# Reading a Minibinder Interface, One Mutation at a Time

The target is a Crp/Fnr family transcriptional regulator from Chloroflexota.

Target sequence: MNSLTNLLPDHPLFKHLPDDTLDDLARSAIKKTYTSQEIIIHQEDVWPFLFLLANGEINAVKQSPEGRTFTATSLKSGDIFWGLSFFIEDAPMPVYLQAKQDSTIYTWNREDLIPIIKENGIMAWRLCQMMIKRMQLASGIVEDLAFHPVMSRLAGLLLDIFGDAEDEFMARDLTLEDMASHIGTTREMVCRHLYRFAEEGAIEIRRTELRITNREFLEMQLRK

Starting binder, a 63-residue minibinder: MTREERAREIASDFAAIYEYNLRTGGNTSKDFLVEEVRGFLDPDDDDELIREAYRIFEERLRR

Co-folded model of the target and the binder:
């Protein structure tokens, strides 16, 4: 593993800094290594650092009170990440960080890095761009989770299986549980959306057969 | 899956149909819901199971 002085001059966030500033940053950074599956920081802890991922892969994961997890993002070599409290004093981590594989990071505290950011408009601008990119990714995830994945996936499944015979009943060999498994949802969600499709006049469903009665309606769900 | 677990699943199917029809002004009577749910059942689901599932659904409505 080469020293940080080899990584900083070519990194988009740091490359416009004077050489003596890059040397100061290389000296003030704290190198940390983690093995696969190791927790770097726990959810809800205050972690006032910014880091560069020099090598490896790190997942940012949200855990619910019931213990379910959602991987919000994955960090790769060259990526920058920060605890919220690096910028907003005492803000707790909304996620935990876990090494997906053996990983090396270089960290800076607020005192070593924030004055440099404040004095360097290009560096501050690059950070703003990185923050906006992450906000856009998070907004897209919320949209996908809130609005379209089940209805669109179910419409696609129905068209794949029954779409060759519009207005003709075809044998329905799969249960609602089978449909749920195929599209990655629950039986309850399948029932809810199938009933909606039936009441909208798009399908007619019976215990052992199904027909598509409005193909265009189902196709419109795919484009959402 | 136990028979009791299956009845609880079908009770959720009743709830889905009921909730939709209540919101849209559709039919919510027991006889109608029982007929509608049949299209969503597995081939081996029998009438006793349907009746038990409706009872579970009805209890959930009443707290």
């Amino acid at each position: 593993m080469n020293s940080l002085t080899n990584l900083l001059p070519d990194h988009p966030l740091f490359k416009h800094l004077p050489d003596d500033t890059l040397d100061d940053l290389a000296r003030s950074a704290i190198k940390k290594t983690y093995t696969s599956q190791e927790i770097i920081i726990h959810q809800e802890d205050v972690w006032p650092f910014l880091f560069l991922l020099a090598n490896g892969e790190i997942n940012a994961v949200k855990q619910s009170p019931e213990g379910r997890t959602f991987t919000a993002t994955s960090l790769k070599s060259g990526d920058i990440f920060w605890g919220l409290s690096f910028f907003i004093e005492d803000a707790p981590m909304p996620v935990y960080l876990q090494a997906k594989q053996d990983s090396t990071i270089y960290t800076w505290n607020r005192e070593d890095l924030i004055p440099i950011i404040k004095e360097n408009g290009i560096m501050a601008w690059r950070l703003c761009q990185m923050m906006i990119k992450r906000m856009q990714l998070a907004s897209g995830i919320v949209e996908d989770l809130a609005f379209h994945p089940v209805m669109s996936r179910l419409a696609g499944l129905l068209l794949d299986i029954f779409g060759d015979a519009e207005d003709e009943f075809m044998a329905r060999d799969l249960t609602l549980e089978d449909m749920a498994s195929h599209i990655g949802t629950t039986r309850e969600m399948v029932c809810r959306h199938l009933y909606r499709f039936a009441e909208e006049g798009a399908i007619e469903i019976r215990r052992t057969e199904l027909r598509i009665t409005n193909r265009e309606f189902l196709e419109m769900q795919l484009r959402k | 899956m136990t028979r009791e677990e299956r009845a609880r699943e079908i009770a959720s199917d009743f709830a889905a149909i009921y909730e939709y029809n209540l919101r849209t002004g559709g039919n919510t009577s027991k006889d109608f819901l029982v007929e509608e749910v049949r299209g969503f059942l597995d081939p081996d689901d029998d009438d006793e199971l349907i009746r038990e599932a409706y009872r579970i659904f009805e209890e959930r409505l009443r707290r």

Every structure and every binding outcome below is computed by a structure prediction model, not measured in a laboratory.

## Round 1: Leu41→Thr

What's the binding verdict on Leu41→Thr, a mutation in the binder's loop after its second helix?

Prediction: strongly unfavorable, with much weaker binding than the starting design, which therefore remains the working design.

Before the change, the binder's Leu41 rests against the target's Arg207, a loop residue. With threonine there, the model finds no dependable placement for the binder, so there are no new contacts to read. One plausible reason is lost greasy surface: threonine is smaller and more polar than leucine, and covers less of the arginine's long side chain.

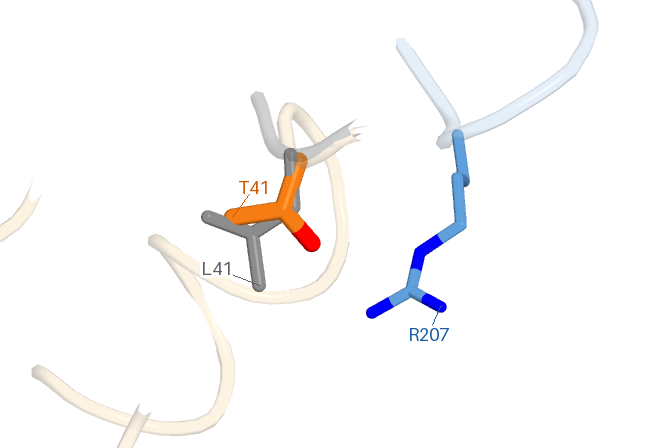
Binder mutation Leu41→Thr beside the target's Arg207 (blue), with the old side chain in gray and the new one in orange, laid onto the earlier design's pose. Only one of the repeated predictions is pictured each time, with dashes for its possible hydrogen bonds; some don't hold up in repeat predictions, and the text doesn't count them.

## Round 2: Gly39→Ala with Leu41→Thr

Where does the variant carrying both Gly39→Ala and Leu41→Thr stand relative to the working design in binding the target?

Prediction: far behind it, so neither mutation is kept.

Gly39 sits near the end of the binder's second helix, where its backbone hydrogen-bonds to the target's Arg172. Leu41, just beyond, covers Arg207. The double mutant again has no trustworthy docked arrangement, so the fate of both contacts is unknown. Leu41→Thr does as badly by itself, which means this pair says little about alanine at position 39. It shows only that adding the alanine does not rescue the threonine.

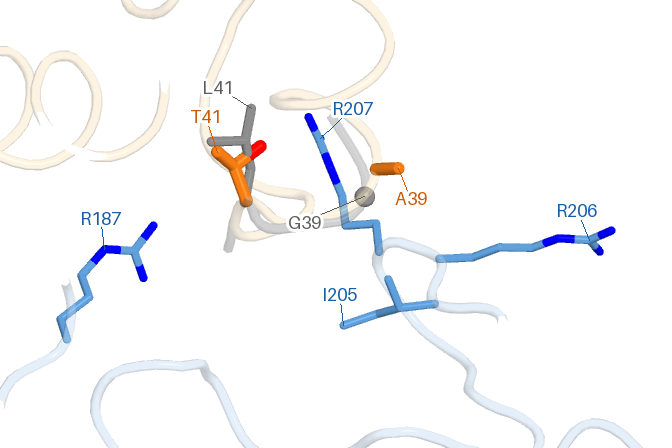
Binder mutations Gly39→Ala and Leu41→Thr, laid onto the earlier design's pose, with the target's Arg187, Ile205, Arg206 and Arg207.

## Round 3: Asp42→Gln

Good or bad for binding: Asp42→Gln, in the same binder loop?

Prediction: bad, and by a wide margin. The working design keeps its aspartate.

Asp42 lies against the target's Thr175, a loop residue. Glutamine is longer and has no charge, so the mutation removes a negative charge from a binder that faces many arginines. That may contribute, but the only contact recorded for Asp42 is with an uncharged threonine, and the variant's position on the target is too uncertain to compare. The contacts alone do not explain so large a drop.

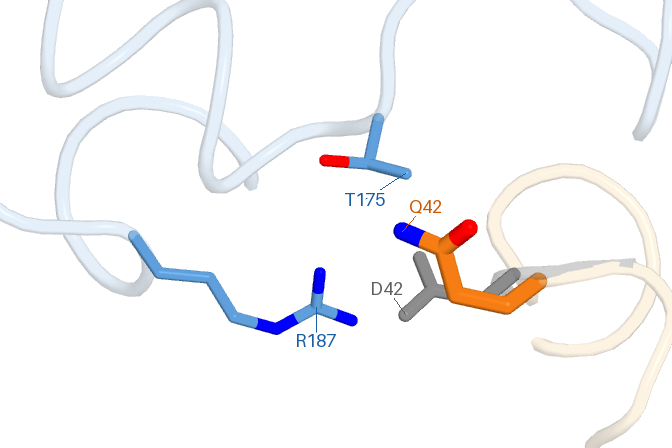
Binder mutation Asp42→Gln, laid onto the earlier design's pose, with the target's Thr175 and Arg187.

## Round 4: Phe32→His

Does Phe32→His, in the binder's second helix, leave it binding the target better or worse than the working design?

Prediction: worse, so phenylalanine stays.

Phe32 is at the fringe of the interface, with only a light touch on the target's Tyr195. The histidine variant gives no reliable interface to set beside it. Histidine keeps an aromatic ring but is much more polar than phenylalanine, so the loss may reflect a need for a greasy side chain here. With so little target contact at stake, that need could lie within the binder's own fold.

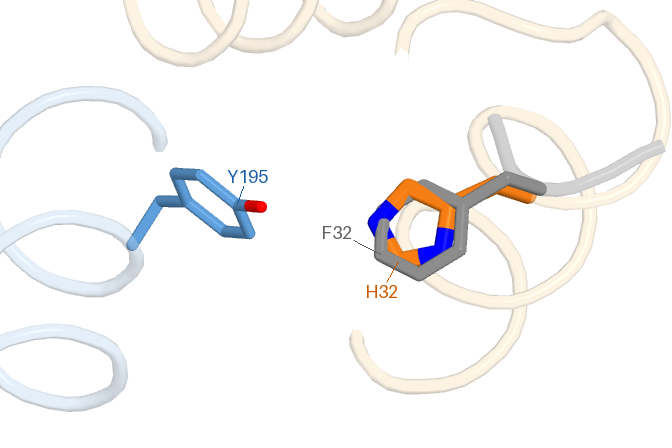
Binder mutation Phe32→His, laid onto the earlier design's pose, with the target's Tyr195.

## Round 5: Phe32→Met

How would you characterise the binding outcome of Phe32→Met, at the same position?

Prediction: severely impaired binding. The working design is unchanged.

Methionine is greasy but has no aromatic ring, the reverse of histidine's compromise. The model cannot place this variant securely either, so what becomes of the slight contact with Tyr195 is unknown. Taken together, the two substitutions suggest that position 32 wants a side chain both aromatic and greasy, as phenylalanine is. This remains an inference, since neither result comes with a readable interface.

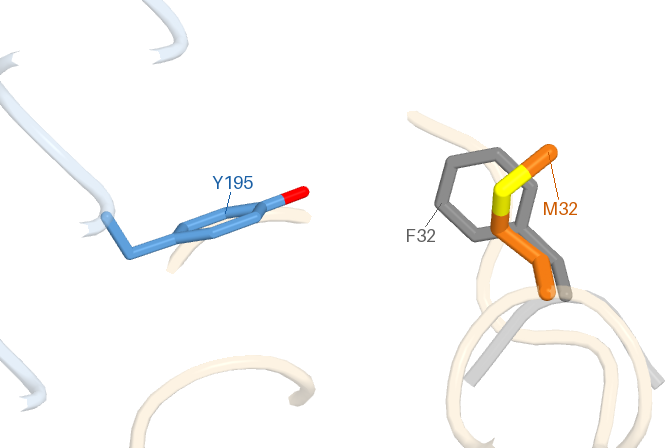
Binder mutation Phe32→Met, laid onto the earlier design's pose, with the target's Tyr195.

## Round 6: Glu19→Leu

After Glu19→Leu, in the binder's first helix, does the binder bind the target more or less avidly?

Prediction: far less avidly, it seems, and the glutamate is retained.

Glu19 makes only marginal contact with Arg192, on a helix of the target. Leucine swaps a negative charge for a greasy side chain, and the model then offers no settled pose. A likely part of the story is charge: glutamate can attract a nearby arginine even without a firm contact, while leucine cannot.

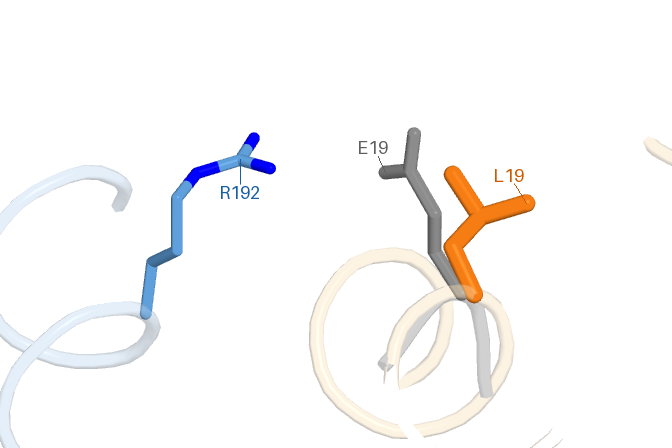
Binder mutation Glu19→Leu, laid onto the earlier design's pose, with the target's Arg192.

## Round 7: Glu36→Lys

What's the binding verdict on Glu36→Lys, in the binder's second helix?

Prediction: favorable, with stronger binding. Lys36 joins the working design.

In the earlier design, Glu36 lies against the target's Tyr195 but also sits close to Glu199, and two negative charges repel. Lysine keeps the contact with Tyr195 and forms a salt bridge, a pairing of opposite charges, with Glu199. Turning a repulsion into an attraction while keeping the neighboring contact is the probable reason for the gain.

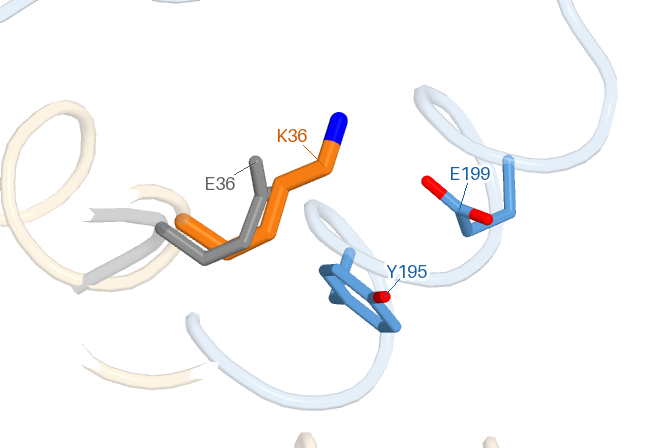
Binder mutation Glu36→Lys with the target's Tyr195 and Glu199.

## Round 8: Tyr20→Phe with Asn21→Ala

Where does the variant with Tyr20→Phe and Asn21→Ala, neighbors in the binder's first helix, stand relative to the working design?

Prediction: far behind it. Both original residues stay.

Tyr20 touches the target's Tyr195, Arg196 and Glu199; phenylalanine keeps the first two and loses Glu199. Asn21 hydrogen-bonds to Tyr195 and lies against it, whereas alanine has no lasting contact with the target. New contacts appear elsewhere, including a salt bridge from the binder's Glu19 to Arg192, but they do not make up the predicted loss. Both mutations remove polar groups, which probably matters, though the pair cannot show which one costs more.

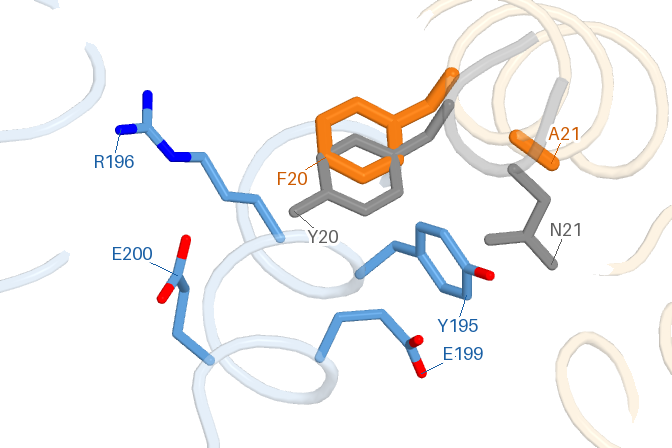
Binder mutations Tyr20→Phe and Asn21→Ala with the target's Tyr195, Arg196, Glu199 and Glu200.

## Round 9: Pro43→Ala

Good or bad for binding: Pro43→Ala, in the binder's loop?

Prediction: neither good nor bad. Proline stays in the working design.

Pro43 offers a backbone hydrogen bond to the target's Arg207. In the alanine variant that bond is gone, leaving loose contact with Arg207 and Thr208. Meanwhile the backbone of the binder's Leu41 gains a hydrogen bond to Arg172. One backbone bond lost and another gained may be why the prediction barely moves.

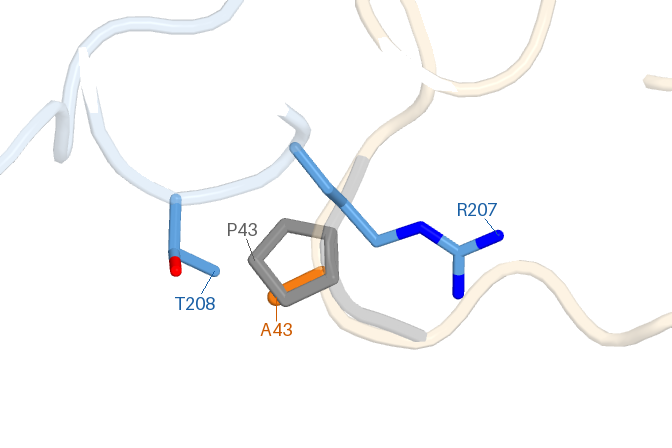
Binder mutation Pro43→Ala with the target's Arg207 and Thr208, the old binder laid onto the new pose.

## Round 10: Asp13→Thr

Does Asp13→Thr, in the binder's first helix, leave it binding the target better or worse than the working design?

Prediction: worse, so the aspartate remains.

Asp13 forms a salt bridge with the target's Arg187 and rests on Cys191. Threonine still reaches both, but it has no charge and offers Arg187 only a hydrogen bond. The binder's Glu9 picks up a salt bridge with the same arginine, while Phe40 loses its contact with Cys191. The weaker pairing at position 13 is a reasonable explanation, with Glu9 apparently only a partial substitute.

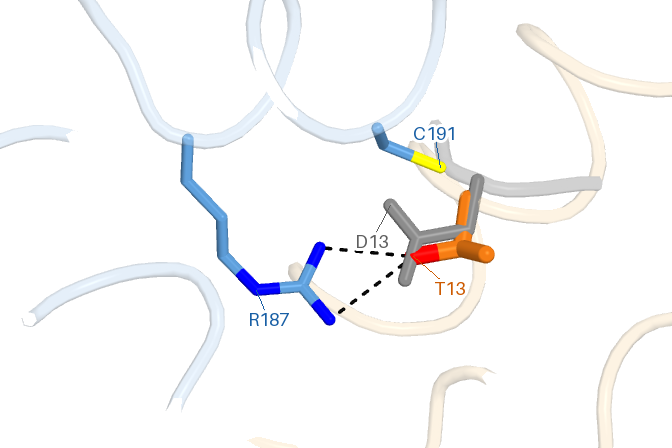
Binder mutation Asp13→Thr with the target's Arg187 and Cys191.

## Round 11: Ala16→Ile

How would you characterise the binding outcome of Ala16→Ile, one helical turn further along?

Prediction: improved binding. Ile16 is carried forward alongside Lys36.

Ala16 meets only Arg192 on the target. The larger isoleucine keeps that contact and adds Glu188 and Cys191, all on one target helix. The likely benefit is simple: a bigger greasy side chain covers more surface where alanine leaves some unused.

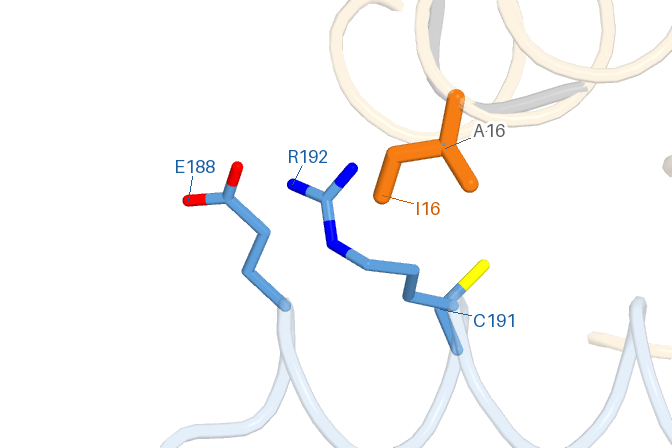
Binder mutation Ala16→Ile with the target's Glu188, Cys191 and Arg192, the old binder laid onto the new pose.

## Round 12: Tyr20→Arg with Lys36→Glu

After Tyr20→Arg and Lys36→Glu together, does the binder bind the target more or less avidly?

Prediction: far less avidly, it seems. Tyr20 and Lys36 both stay.

Arg20 still touches Tyr195, Arg196 and Glu199, and it forms salt bridges with Glu199 and Glu200. It also brings a positive charge close to the target's Arg196. At position 36, the return to glutamate gives up the salt bridge with Glu199 and leaves only a faint contact with Tyr195. Phe40 loses Cys191 as well. Unfavorable charge placement at both positions may contribute, but their shares cannot be separated.

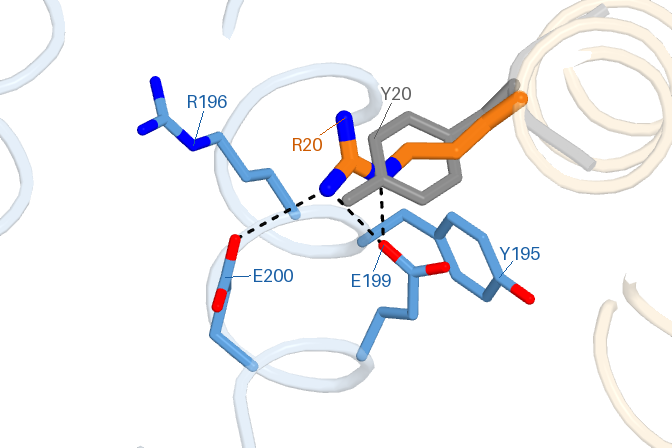
Binder mutation Tyr20→Arg with the target's Tyr195, Arg196, Glu199 and Glu200.

## Round 13: Ser12→Thr with Ile50→Leu

What's the binding verdict on Ser12→Thr, in the first helix, combined with Ile50→Leu, in the third?

Prediction: favorable, with stronger binding. Thr12 and Leu50 both enter the working design.

The direct changes are small. Ser12 has no lasting target contact in the current design, and Thr12 only grazes Glu188. Ile50 grazes Arg207, and Leu50 loses even that. Elsewhere, Gly39 gains a backbone-to-backbone hydrogen bond with Arg207, and the binder's Arg38 no longer crowds that arginine with a like charge. These shifts fit a gain, but do not show which mutation brings it about.

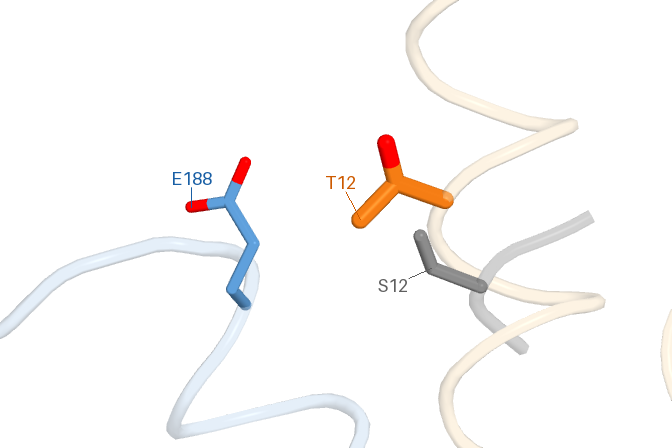
Binder mutation Ser12→Thr with the target's Glu188.

## Round 14: Leu41→Thr with Asp42→Gln

Where does the variant with Leu41→Thr and Asp42→Gln stand relative to the working design?

Prediction: level with it. Leu41 and Asp42 are kept.

Thr41 replaces leucine's contacts with a hydrogen bond to the target's Arg207. Gln42 stays against Thr175 and adds a backbone hydrogen bond to Arg207, while the backbone bonds from Gly39 and Pro43 to that arginine disappear. Each mutation alone looks very damaging in the starting design, yet the pair is tolerated here. The improved background or the pairing itself could be responsible; the contacts do not decide between them.

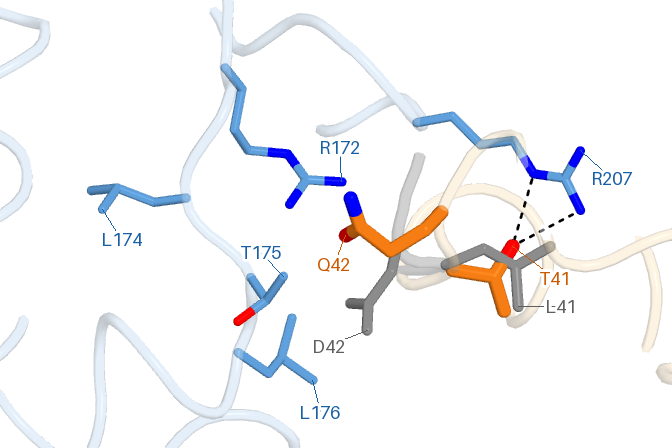
Binder mutations Leu41→Thr and Asp42→Gln with the target's Arg172, Leu174, Thr175, Leu176 and Arg207.

## Round 15: Gly39→Ala with Glu58→Met

Good or bad for binding: Gly39→Ala together with Glu58→Met, in the third helix?

Prediction: neither good nor bad. The working design keeps Gly39 and Glu58.

Ala39 retains the backbone hydrogen bond to Arg172 and gains contact with Ile205 and Arg206, on a strand of the target, but loses the backbone pairing with Arg207. Lys36 also loses its salt bridge with Glu199, and Leu41 its backbone bond to Arg172. Position 58 has no steady target contact before or after. The added contact from alanine's methyl group may offset some of the losses, though the balance is uncertain.

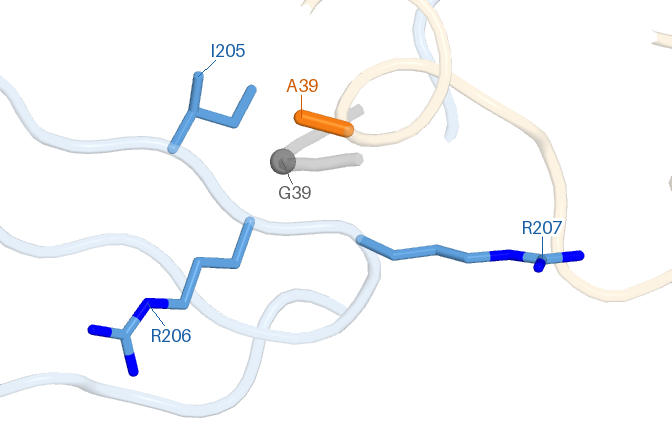
Binder mutation Gly39→Ala with the target's Ile205, Arg206 and Arg207.

## Round 16: Ile17→Leu with Phe40→Ile

Does combining Ile17→Leu, in the first helix, with Phe40→Ile, in the second, leave the binder better or worse than the working design?

Prediction: much worse. Ile17 and Phe40 remain.

Leu17 still rests on the target's Tyr195, as Ile17 does. Phe40 reaches Leu176, Cys191, Leu194, Tyr195 and Ile205, whereas Ile40 keeps only Leu176 and Ile205. Leu41 also loses its backbone hydrogen bond to Arg172. The smaller side chain at position 40 is the more visible loss, but with both positions changed at once, the drop cannot be assigned to it alone.

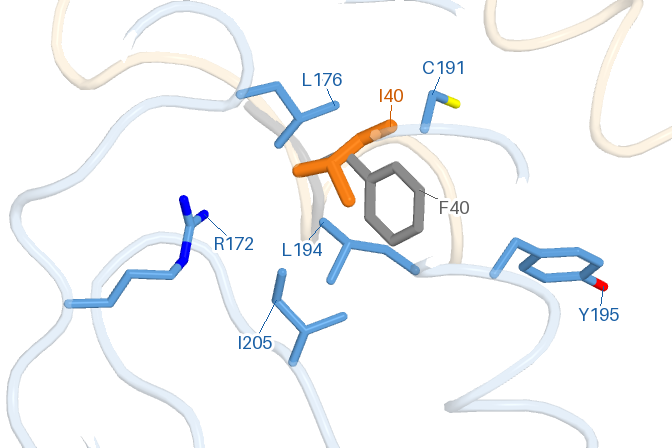
Binder mutation Phe40→Ile with the target's Arg172, Leu176, Cys191, Leu194, Tyr195 and Ile205.

## Round 17: Arg38→Glu

How would you characterise the binding outcome of Arg38→Glu, near the end of the second helix?

Prediction: essentially unchanged binding. Arg38 stays in the working design.

Arg38 barely meets the target's Arg207. Glu38 forms a salt bridge with it, and the binder's Asp47 forms another. In the same model, however, Lys36 loses its salt bridge with Glu199 and Pro43 its backbone hydrogen bond to Arg207. These losses may cancel the new attractions, which would explain why a sensible charge swap brings no predicted gain.

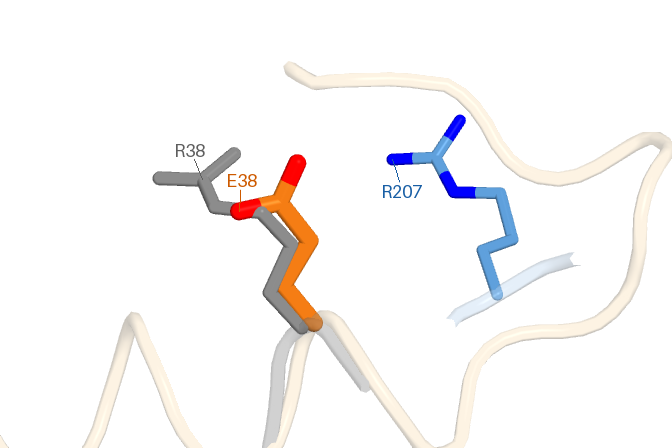
Binder mutation Arg38→Glu with the target's Arg207.

## The final design

The best design overall carries four mutations: Ser12→Thr, Ala16→Ile, Glu36→Lys and Ile50→Leu. Its predicted binding is far better than the starting design's. Whether it binds in reality is unknown.

Final binder: MTREERAREIATDFAIIYEYNLRTGGNTSKDFLVEKVRGFLDPDDDDELLREAYRIFEERLRR

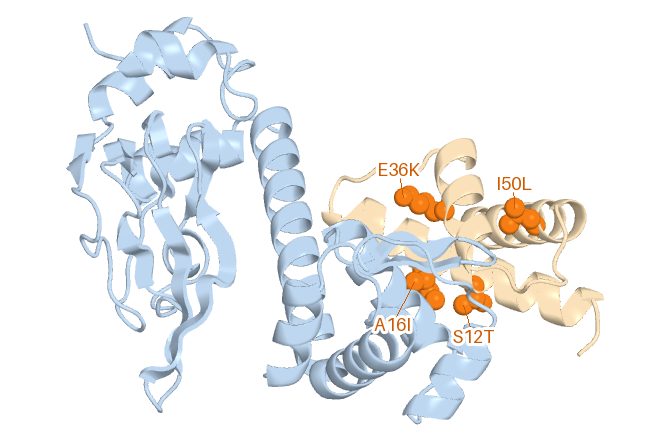
The whole final complex, with the target in pale blue, the binder in pale orange, and the side chains that differ from the start as orange spheres.

## What this target wants from a binder

The predictions favor a first helix that matches the target's mixed surface. Position 13 does best with a negative charge facing Arg187, and position 16 with a bulky greasy residue over Glu188, Cys191 and Arg192. Tyr20 and Asn21 look worth keeping around Tyr195, although their mutations were only tried in pairs. Glu19 also looks worth keeping near Arg192.

In the second helix, position 36 favors a positive charge that can reach Glu199 while still touching Tyr195. Phe40 fills a greasy patch formed by Leu176, Cys191, Leu194, Tyr195 and Ile205. A large aromatic residue seems suited to it, but the evidence for that comes from a double mutant. Phe32 matters more than its slight target contact suggests.

The loop around positions 41 to 43 meets Arg172, Thr175 and Arg207, partly through its backbone. Its tolerance depends on context: threonine at 41 and glutamine at 42 each look harmful alone in the starting design, but acceptable together in the improved one. Alanine at 43 and glutamate at 38 change little, as does alanine at 39 when paired with the change at 58.

What the predictions advise against is placing like charges together, especially a negative charge at 36 near Glu199, and giving up the negative charges that face Arg187 and Arg192. They also counsel caution about any new contact that costs established ones elsewhere.